Researcher: The target is a NIPSNAP family protein from Rhodobacterales: MLTCIIQYQIAHHKRAQFQTYARMWGEAIPRNGAELRGYFAPHEGSATLGYGIYDIPSLAEYEAYRARLAQDPLARAAFDLARDEQLLIREDRTFLHRIDRA
The starting binder is a nanobody, numbered sequentially along its chain: DVQLVESGGGSVQAGGSLRLSCAASGKSLIDFPVGWFRQAPGKEREGVAAGILRRGKIYYADSVKGRFTVSLDNAENTVYLQMNSLKPEDTALYYCAAIDIPDDDDDEGPPLSYWGQGTQVTVSS

Backbone model:
Amino acid sequence: MLTCIIQYQIAHHKRAQFQTYARMWGEAIPRNGAELRGYFAPHEGSATLGYGIYDIPSLAEYEAYRARLAQDPLARAAFDLARDEQLLIREDRTFLHRIDRA
Amino acid sequence: DVQLVESGGGSVQAGGSLRLSCAASGKSLIDFPVGWFRQAPGKEREGVAAGILRRGKIYYADSVKGRFTVSLDNAENTVYLQMNSLKPEDTALYYCAAIDIPDDDDDEGPPLSYWGQGTQVTVSS
Repeated sequence: MLTCIIQYQIAHHKRAQFQTYARMWGEAIPRNGAELRGYFAPHEGSATLGYGIYDIPSLAEYEAYRARLAQDPLARAAFDLARDEQLLIREDRTFLHRIDRA
Repeated sequence: DVQLVESGGGSVQAGGSLRLSCAASGKSLIDFPVGWFRQAPGKEREGVAAGILRRGKIYYADSVKGRFTVSLDNAENTVYLQMNSLKPEDTALYYCAAIDIPDDDDDEGPPLSYWGQGTQVTVSS
């Protein structure tokens, strides 16, 4: 089981568009087979730092998941929103494994 | 809250047309991400069409592209799915969905999406 952490740098004045984007992924991610842990918007501190976090069984399943997203109209609409609104300055994706408590 | 009610399903022969309606109460859907989804027996629910209607760009599944069209009657707050050239493989329970965008930035709760109960489309050969 892997955890994917997406760190977003949200463009200035695009917080409302990020909320729309994140809610679209809240629907699209689970329907395409990943376990969504949540989307997180700035609350205190940074005004532009956001996160999307989900679990997926393996990198092989991640590749299959990405292929499913490419055919999902809602996921395509989310990609389009981010592109057309230039809503993200930066998107860093990291795949981590959990260190279990003993 | 927003309620969605689908209608317009039914039985039709291959090559026929149907128009599904998704009437919304509460908030106007023009700025919301909206979509049509379907589930055939024994299959996973799949996206048929989705987009943000004010932005004017709707994405379609490859299997329906060119045959299905989404539109909005903003005065009636109703989203339509026009289905032309229907095929037996289009037989499914069809759902509309909308992703609520709060006016306030109270976003500490879970993502909110609204789904209708579905309307059955049956296409016979």
Where do they meet?

Modeller: Mainly along two helical stretches of the target. Binder CDR3 lies against target T20, R23, M24 and E27, while CDR2 covers target P73 to E85. All structures and binding changes here are computed, with no confirmation by measurement. Each design makes substitutions in the template, the best binder so far.

Researcher: Is D100→R/D107→N/S113→R, in CDR3, predicted to bind more strongly or weakly than the start?

Modeller: More weakly. R113 trades serine's hydrogen bond to target E27 for a salt bridge, R100 still only grazes target R23, and N107 loses its faint contacts. Added positive charge near R23 may outweigh the new bridge.

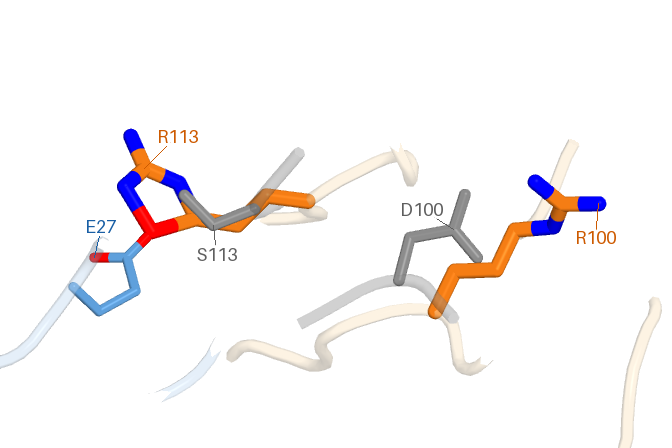
S113→R and D100→R with target E27; old side chains are gray, new ones orange and target residues blue. Here and below, any dashes link polar atoms that lie close in one sampled model; only those that persist from model to model count as bonds in the text.

Researcher: What's the likely effect of Y59→L/I99→N?

Modeller: A large predicted loss, with no reliable binding arrangement. In CDR2, Y59 lies across target P73, R76 and A77 and hydrogen-bonds to D80, which leucine cannot do. In CDR3, polar asparagine probably suits I99's hydrophobic neighbours, target M24 and L74, poorly.

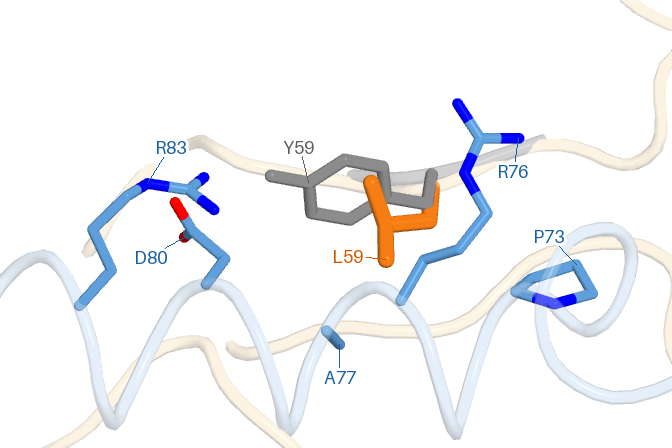
Y59→L laid onto the template's pose, with target P73, R76, A77, D80 and R83.

Researcher: Is R55→Y/P110→E predicted to strengthen or weaken binding?

Modeller: To weaken it greatly. CDR2's R55 forms salt bridges with target D84 and E85, whereas tyrosine offers just a hydrogen bond to E85. CDR3 position 110 has no steady contact either way, so I suspect the lost charge pairing.

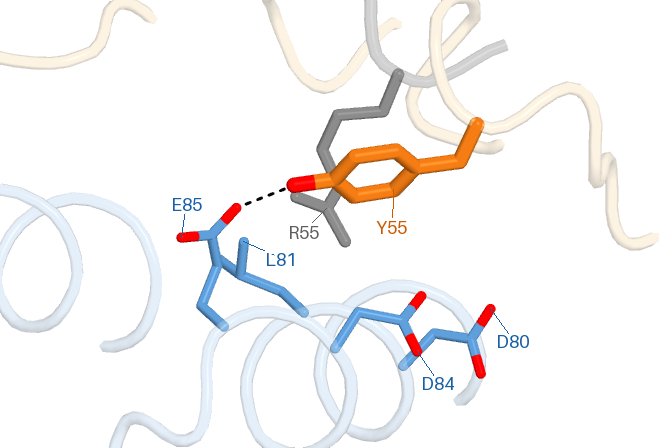
R55→Y with target D80, L81, D84 and E85.

Researcher: What verdict would you give A50→I/I52→Y, in CDR2?

Modeller: Very unfavourable in the prediction, which finds no dependable placement. A50 normally sits against target P73 and L74, and I52 against L81. Both replacements are larger and may crowd the helix.

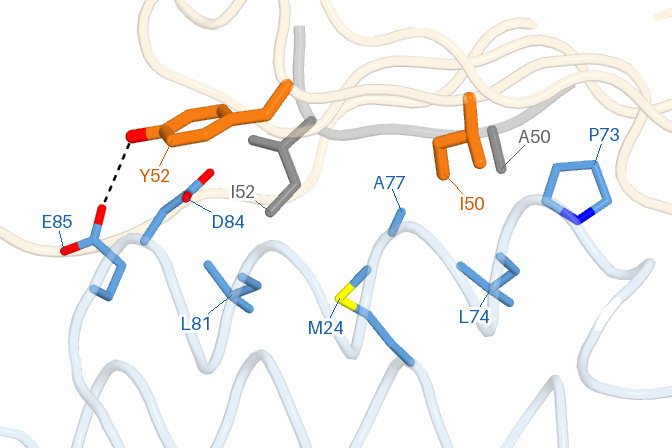
A50→I and I52→Y with target M24, P73, L74, A77, L81, D84 and E85.

Researcher: Would I99→V/D104→Q/L112→I, in CDR3, make the binder better?

Modeller: Probably not; predicted binding is worse. I99 reaches target R23, M24, E27 and L74, but the shorter valine keeps only R23. The other two positions hardly engage the target, which suggests the missing hydrophobic contact matters.

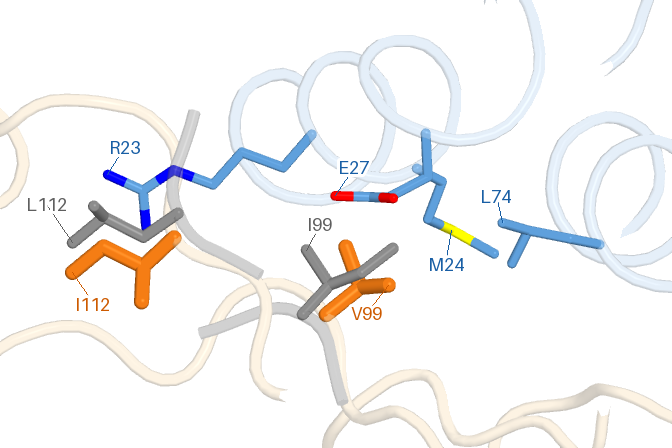
I99→V and L112→I with target R23, M24, E27 and L74.

Researcher: After Y59→H/I101→G, does predicted binding go down?

Modeller: No, it stays about level, and the template stands. Histidine preserves contact with target P73, R76 and A77 and the hydrogen bond to D80, so a smaller polar ring seems adequate. CDR3 position 101 exchanges contact with target T20 for a backbone hydrogen bond to R23.

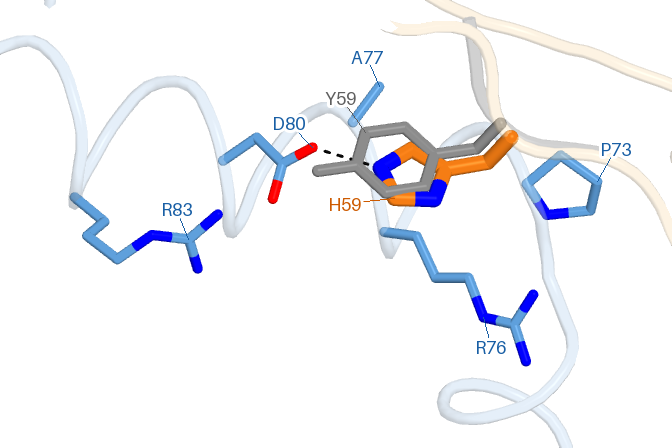
Y59→H with target P73, R76, A77, D80 and R83.

Researcher: Is R55→N/K57→R/I99→G a stronger or weaker binder in the model?

Modeller: A far weaker one, with no trustworthy arrangement. Asparagine cannot form R55's salt bridges, and glycine removes I99's side chain. R57 keeps the charge with which CDR2's K57 pairs with target D80, but its own effect cannot be separated.

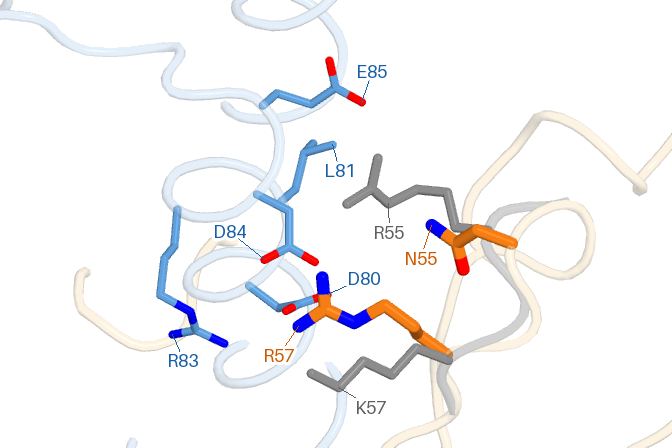
R55→N and K57→R laid onto the template's pose, with target D80, L81, R83, D84 and E85.

Researcher: What would G51→D/D105→Y likely do?

Modeller: Cause a large predicted loss, leaving the binding mode uncertain. CDR2's G51 only brushes target A77, and CDR3's D105 brushes Q19. Those contacts explain little, though replacing glycine could strain CDR2.

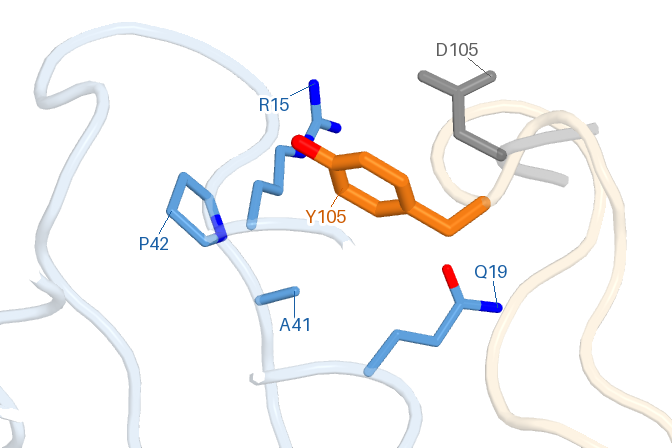
D105→Y laid onto the template's pose, with target R15, Q19, A41 and P42.

Researcher: Does Y59→W/I99→V strengthen or weaken predicted binding?

Modeller: It weakens it sharply, and the complex cannot be placed reliably. V99 also appears in a milder loss, so tryptophan may add to the damage, perhaps being too bulky for Y59's place between target P73 and D80.

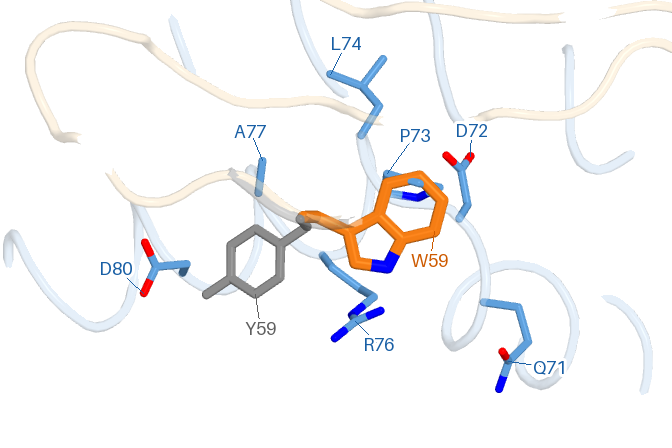
Y59→W laid onto the template's pose, with target Q71, D72, P73, L74, R76, A77 and D80.

Researcher: What's your verdict on E108→Q/S113→T, in CDR3?

Modeller: Favourable; predicted binding goes up, and this becomes the template. Threonine keeps serine's hydrogen bond to target E27 and also nestles against it, plausibly through its extra methyl group. Position 108 has no steady contact, although removing its charge could contribute.

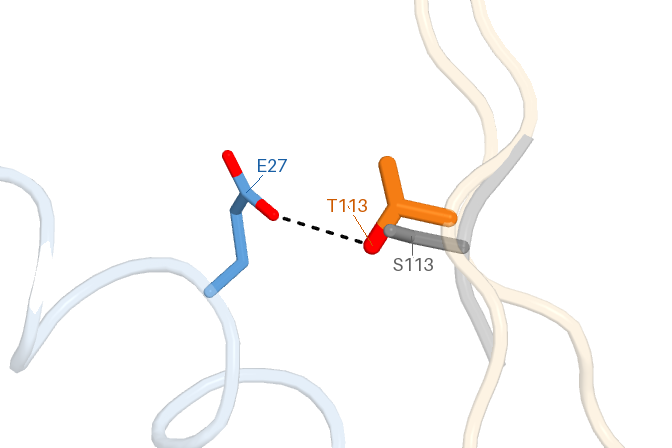
S113→T with target E27.

Researcher: Would P33→V/G109→A/P111→A improve the binder?

Modeller: Probably, yes; the predicted gain makes it the new template. The binder shifts, and CDR3 positions that merely skimmed target R23 now form backbone hydrogen bonds: A109 to target Q19, and A111 to Q19 and R23. Replacing proline frees a backbone NH, which may help. In CDR1, V33 keeps target M24 but leaves T20, while I99 gains T20 and loses L74.

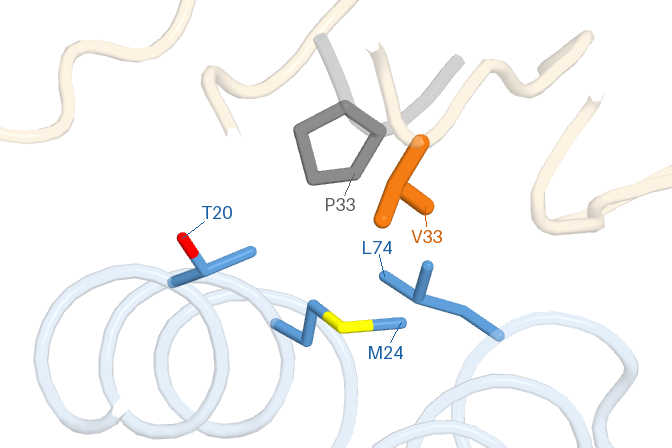
P33→V with target T20, M24 and L74.

Researcher: Does G51→K/I99→L/A111→T lower predicted binding?

Modeller: Yes, by a lot. T111 retains alanine's contacts, L99 holds target R23 and M24 but loses T20, and K51 has no steady partner. Such modest changes hardly explain the drop; CDR2 may need its glycine.

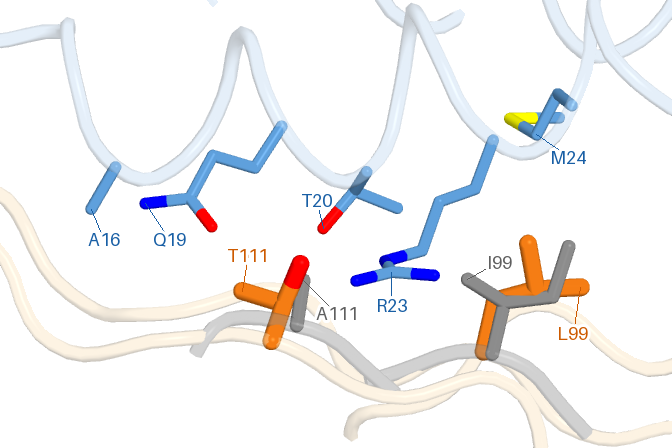
A111→T and I99→L with target A16, Q19, T20, R23 and M24.

Researcher: Which describes I99→L/D105→T in the model, stronger or weaker?

Modeller: Neither; it is about equivalent, so the template stays. Leucine again holds target R23 and M24 without T20, pointing to K51 or T111 in the previous loss. T105 gives up aspartate's contact and backbone hydrogen bond with target H13, perhaps offset by binder R55's new salt bridge to target D80.

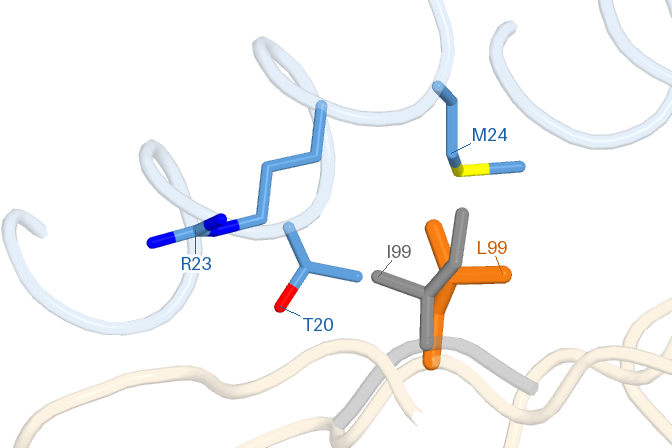
I99→L with target T20, R23 and M24.

Researcher: What's the likely effect of D105→Q/D107→Y?

Modeller: A predicted loss. Q105 lets go of target H13. Y107 lies against target R15 and A16 and makes a backbone hydrogen bond to Q19, but forfeits D107's salt bridge to R15. This basic patch may prefer an acidic partner.

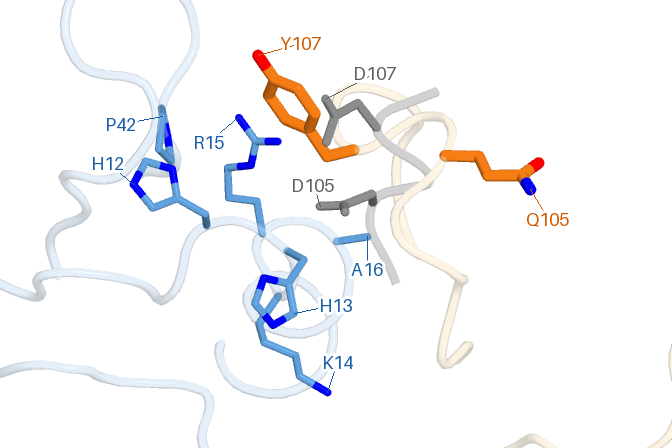
D107→Y and D105→Q with target H12, H13, K14, R15, A16 and P42.

Researcher: Is I30→L/P102→L predicted to strengthen or weaken binding?

Modeller: To strengthen it, and both substitutions join the template. CDR3's P102 touches target A16 and Q17; leucine covers A16 and Q19, and the backbone hydrogen bond moves from Q17 to T20. Binder D105 now also engages target R15. CDR1 position 30 makes no steady contact, so a better-seated CDR3 is the likelier cause.

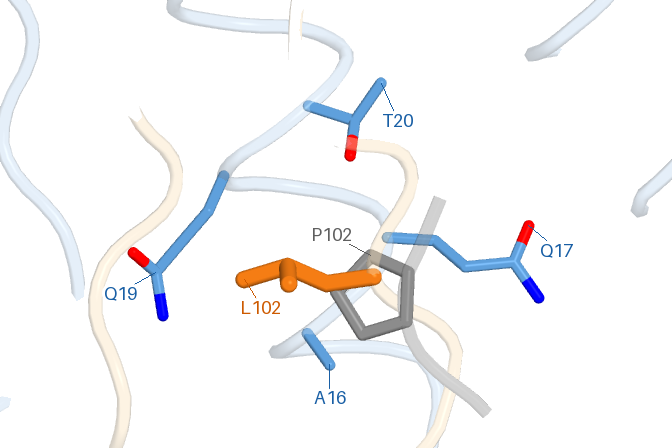
P102→L with target A16, Q17, Q19 and T20.

Researcher: How would you judge D100→Q/D105→S?

Modeller: Unfavourable; computed binding falls. Q100 keeps the backbone hydrogen bond to target T20. Serine loses all of D105's contacts, including a salt bridge to target R15 and hydrogen bonds to the R15 and A16 backbone. The earlier template tolerates T105, so aspartate may matter more with this network in place.

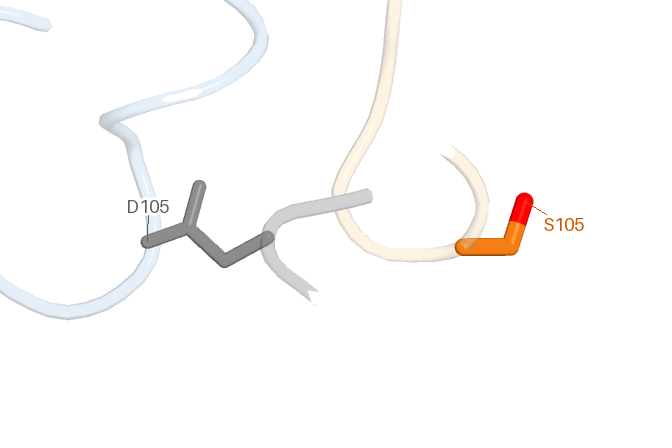
D105→S with the old binder laid onto the new pose, and no target residue near enough to draw.

Researcher: Would A50→Y/A109→L make a better binder?

Modeller: Probably not; the prediction is far worse. Y50 still meets target P73 and L74, and L109 turns a faint contact with Q19 into a backbone hydrogen bond. The contacts don't account for the loss, but as with I50, crowding is plausible.

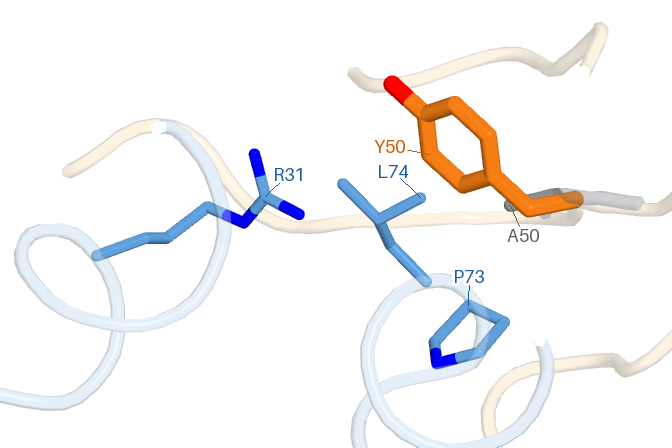
A50→Y with target R31, P73 and L74.

Researcher: After R55→Y/A111→L, does predicted binding drop?

Modeller: Yes, steeply. Y55 touches target D80 and D84 and hydrogen-bonds to E85, but the salt bridges are gone. L111 rests against target Q19, T20 and R23 without alanine's backbone hydrogen bonds. Added surface contact apparently cannot replace these polar links.

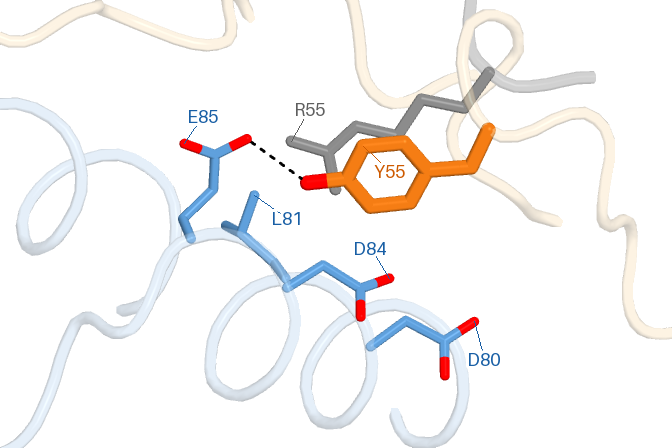
R55→Y with target D80, L81, D84 and E85.

Researcher: Which design is best overall?

Modeller: The one carrying I30→L/P33→V/P102→L/E108→Q/G109→A/P111→A/S113→T. It has a confidently modelled interface and far better predicted binding than the start: DVQLVESGGGSVQAGGSLRLSCAASGKSLLDFVVGWFRQAPGKEREGVAAGILRRGKIYYADSVKGRFTVSLDNAENTVYLQMNSLKPEDTALYYCAAIDILDDDDDQAPALTYWGQGTQVTVSS

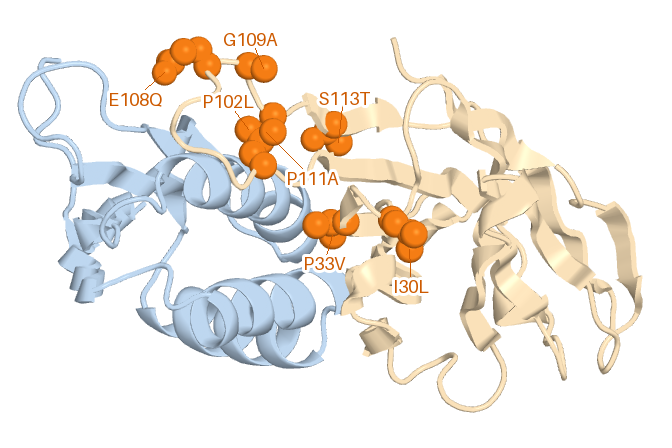
The final complex, with the target pale blue, the binder pale orange and the changed side chains as orange spheres.

Researcher: What does this target want from a binder?

Modeller: With substitutions always grouped, individual roles are inferences. In CDR2, the predictions favor positive R55 and K57 facing target D84, E85 and D80, and a ring at 59 that can hydrogen-bond to D80, either tyrosine or histidine.

Around target M24, they favor V33 and isoleucine or leucine at 99. Along the rest of CDR3, they favor L102 against target A16 and Q19, acidic D105 by target R15, and a small A111 whose backbone reaches target Q19 and R23. T113 belongs to an improved design, though its contact with target E27 is not evident in the final model.

They argue against bulk at binder position 50, replacing G51, removing the charge at 55, leucine or tryptophan at 59, short or polar side chains at 99, and enlarging A111.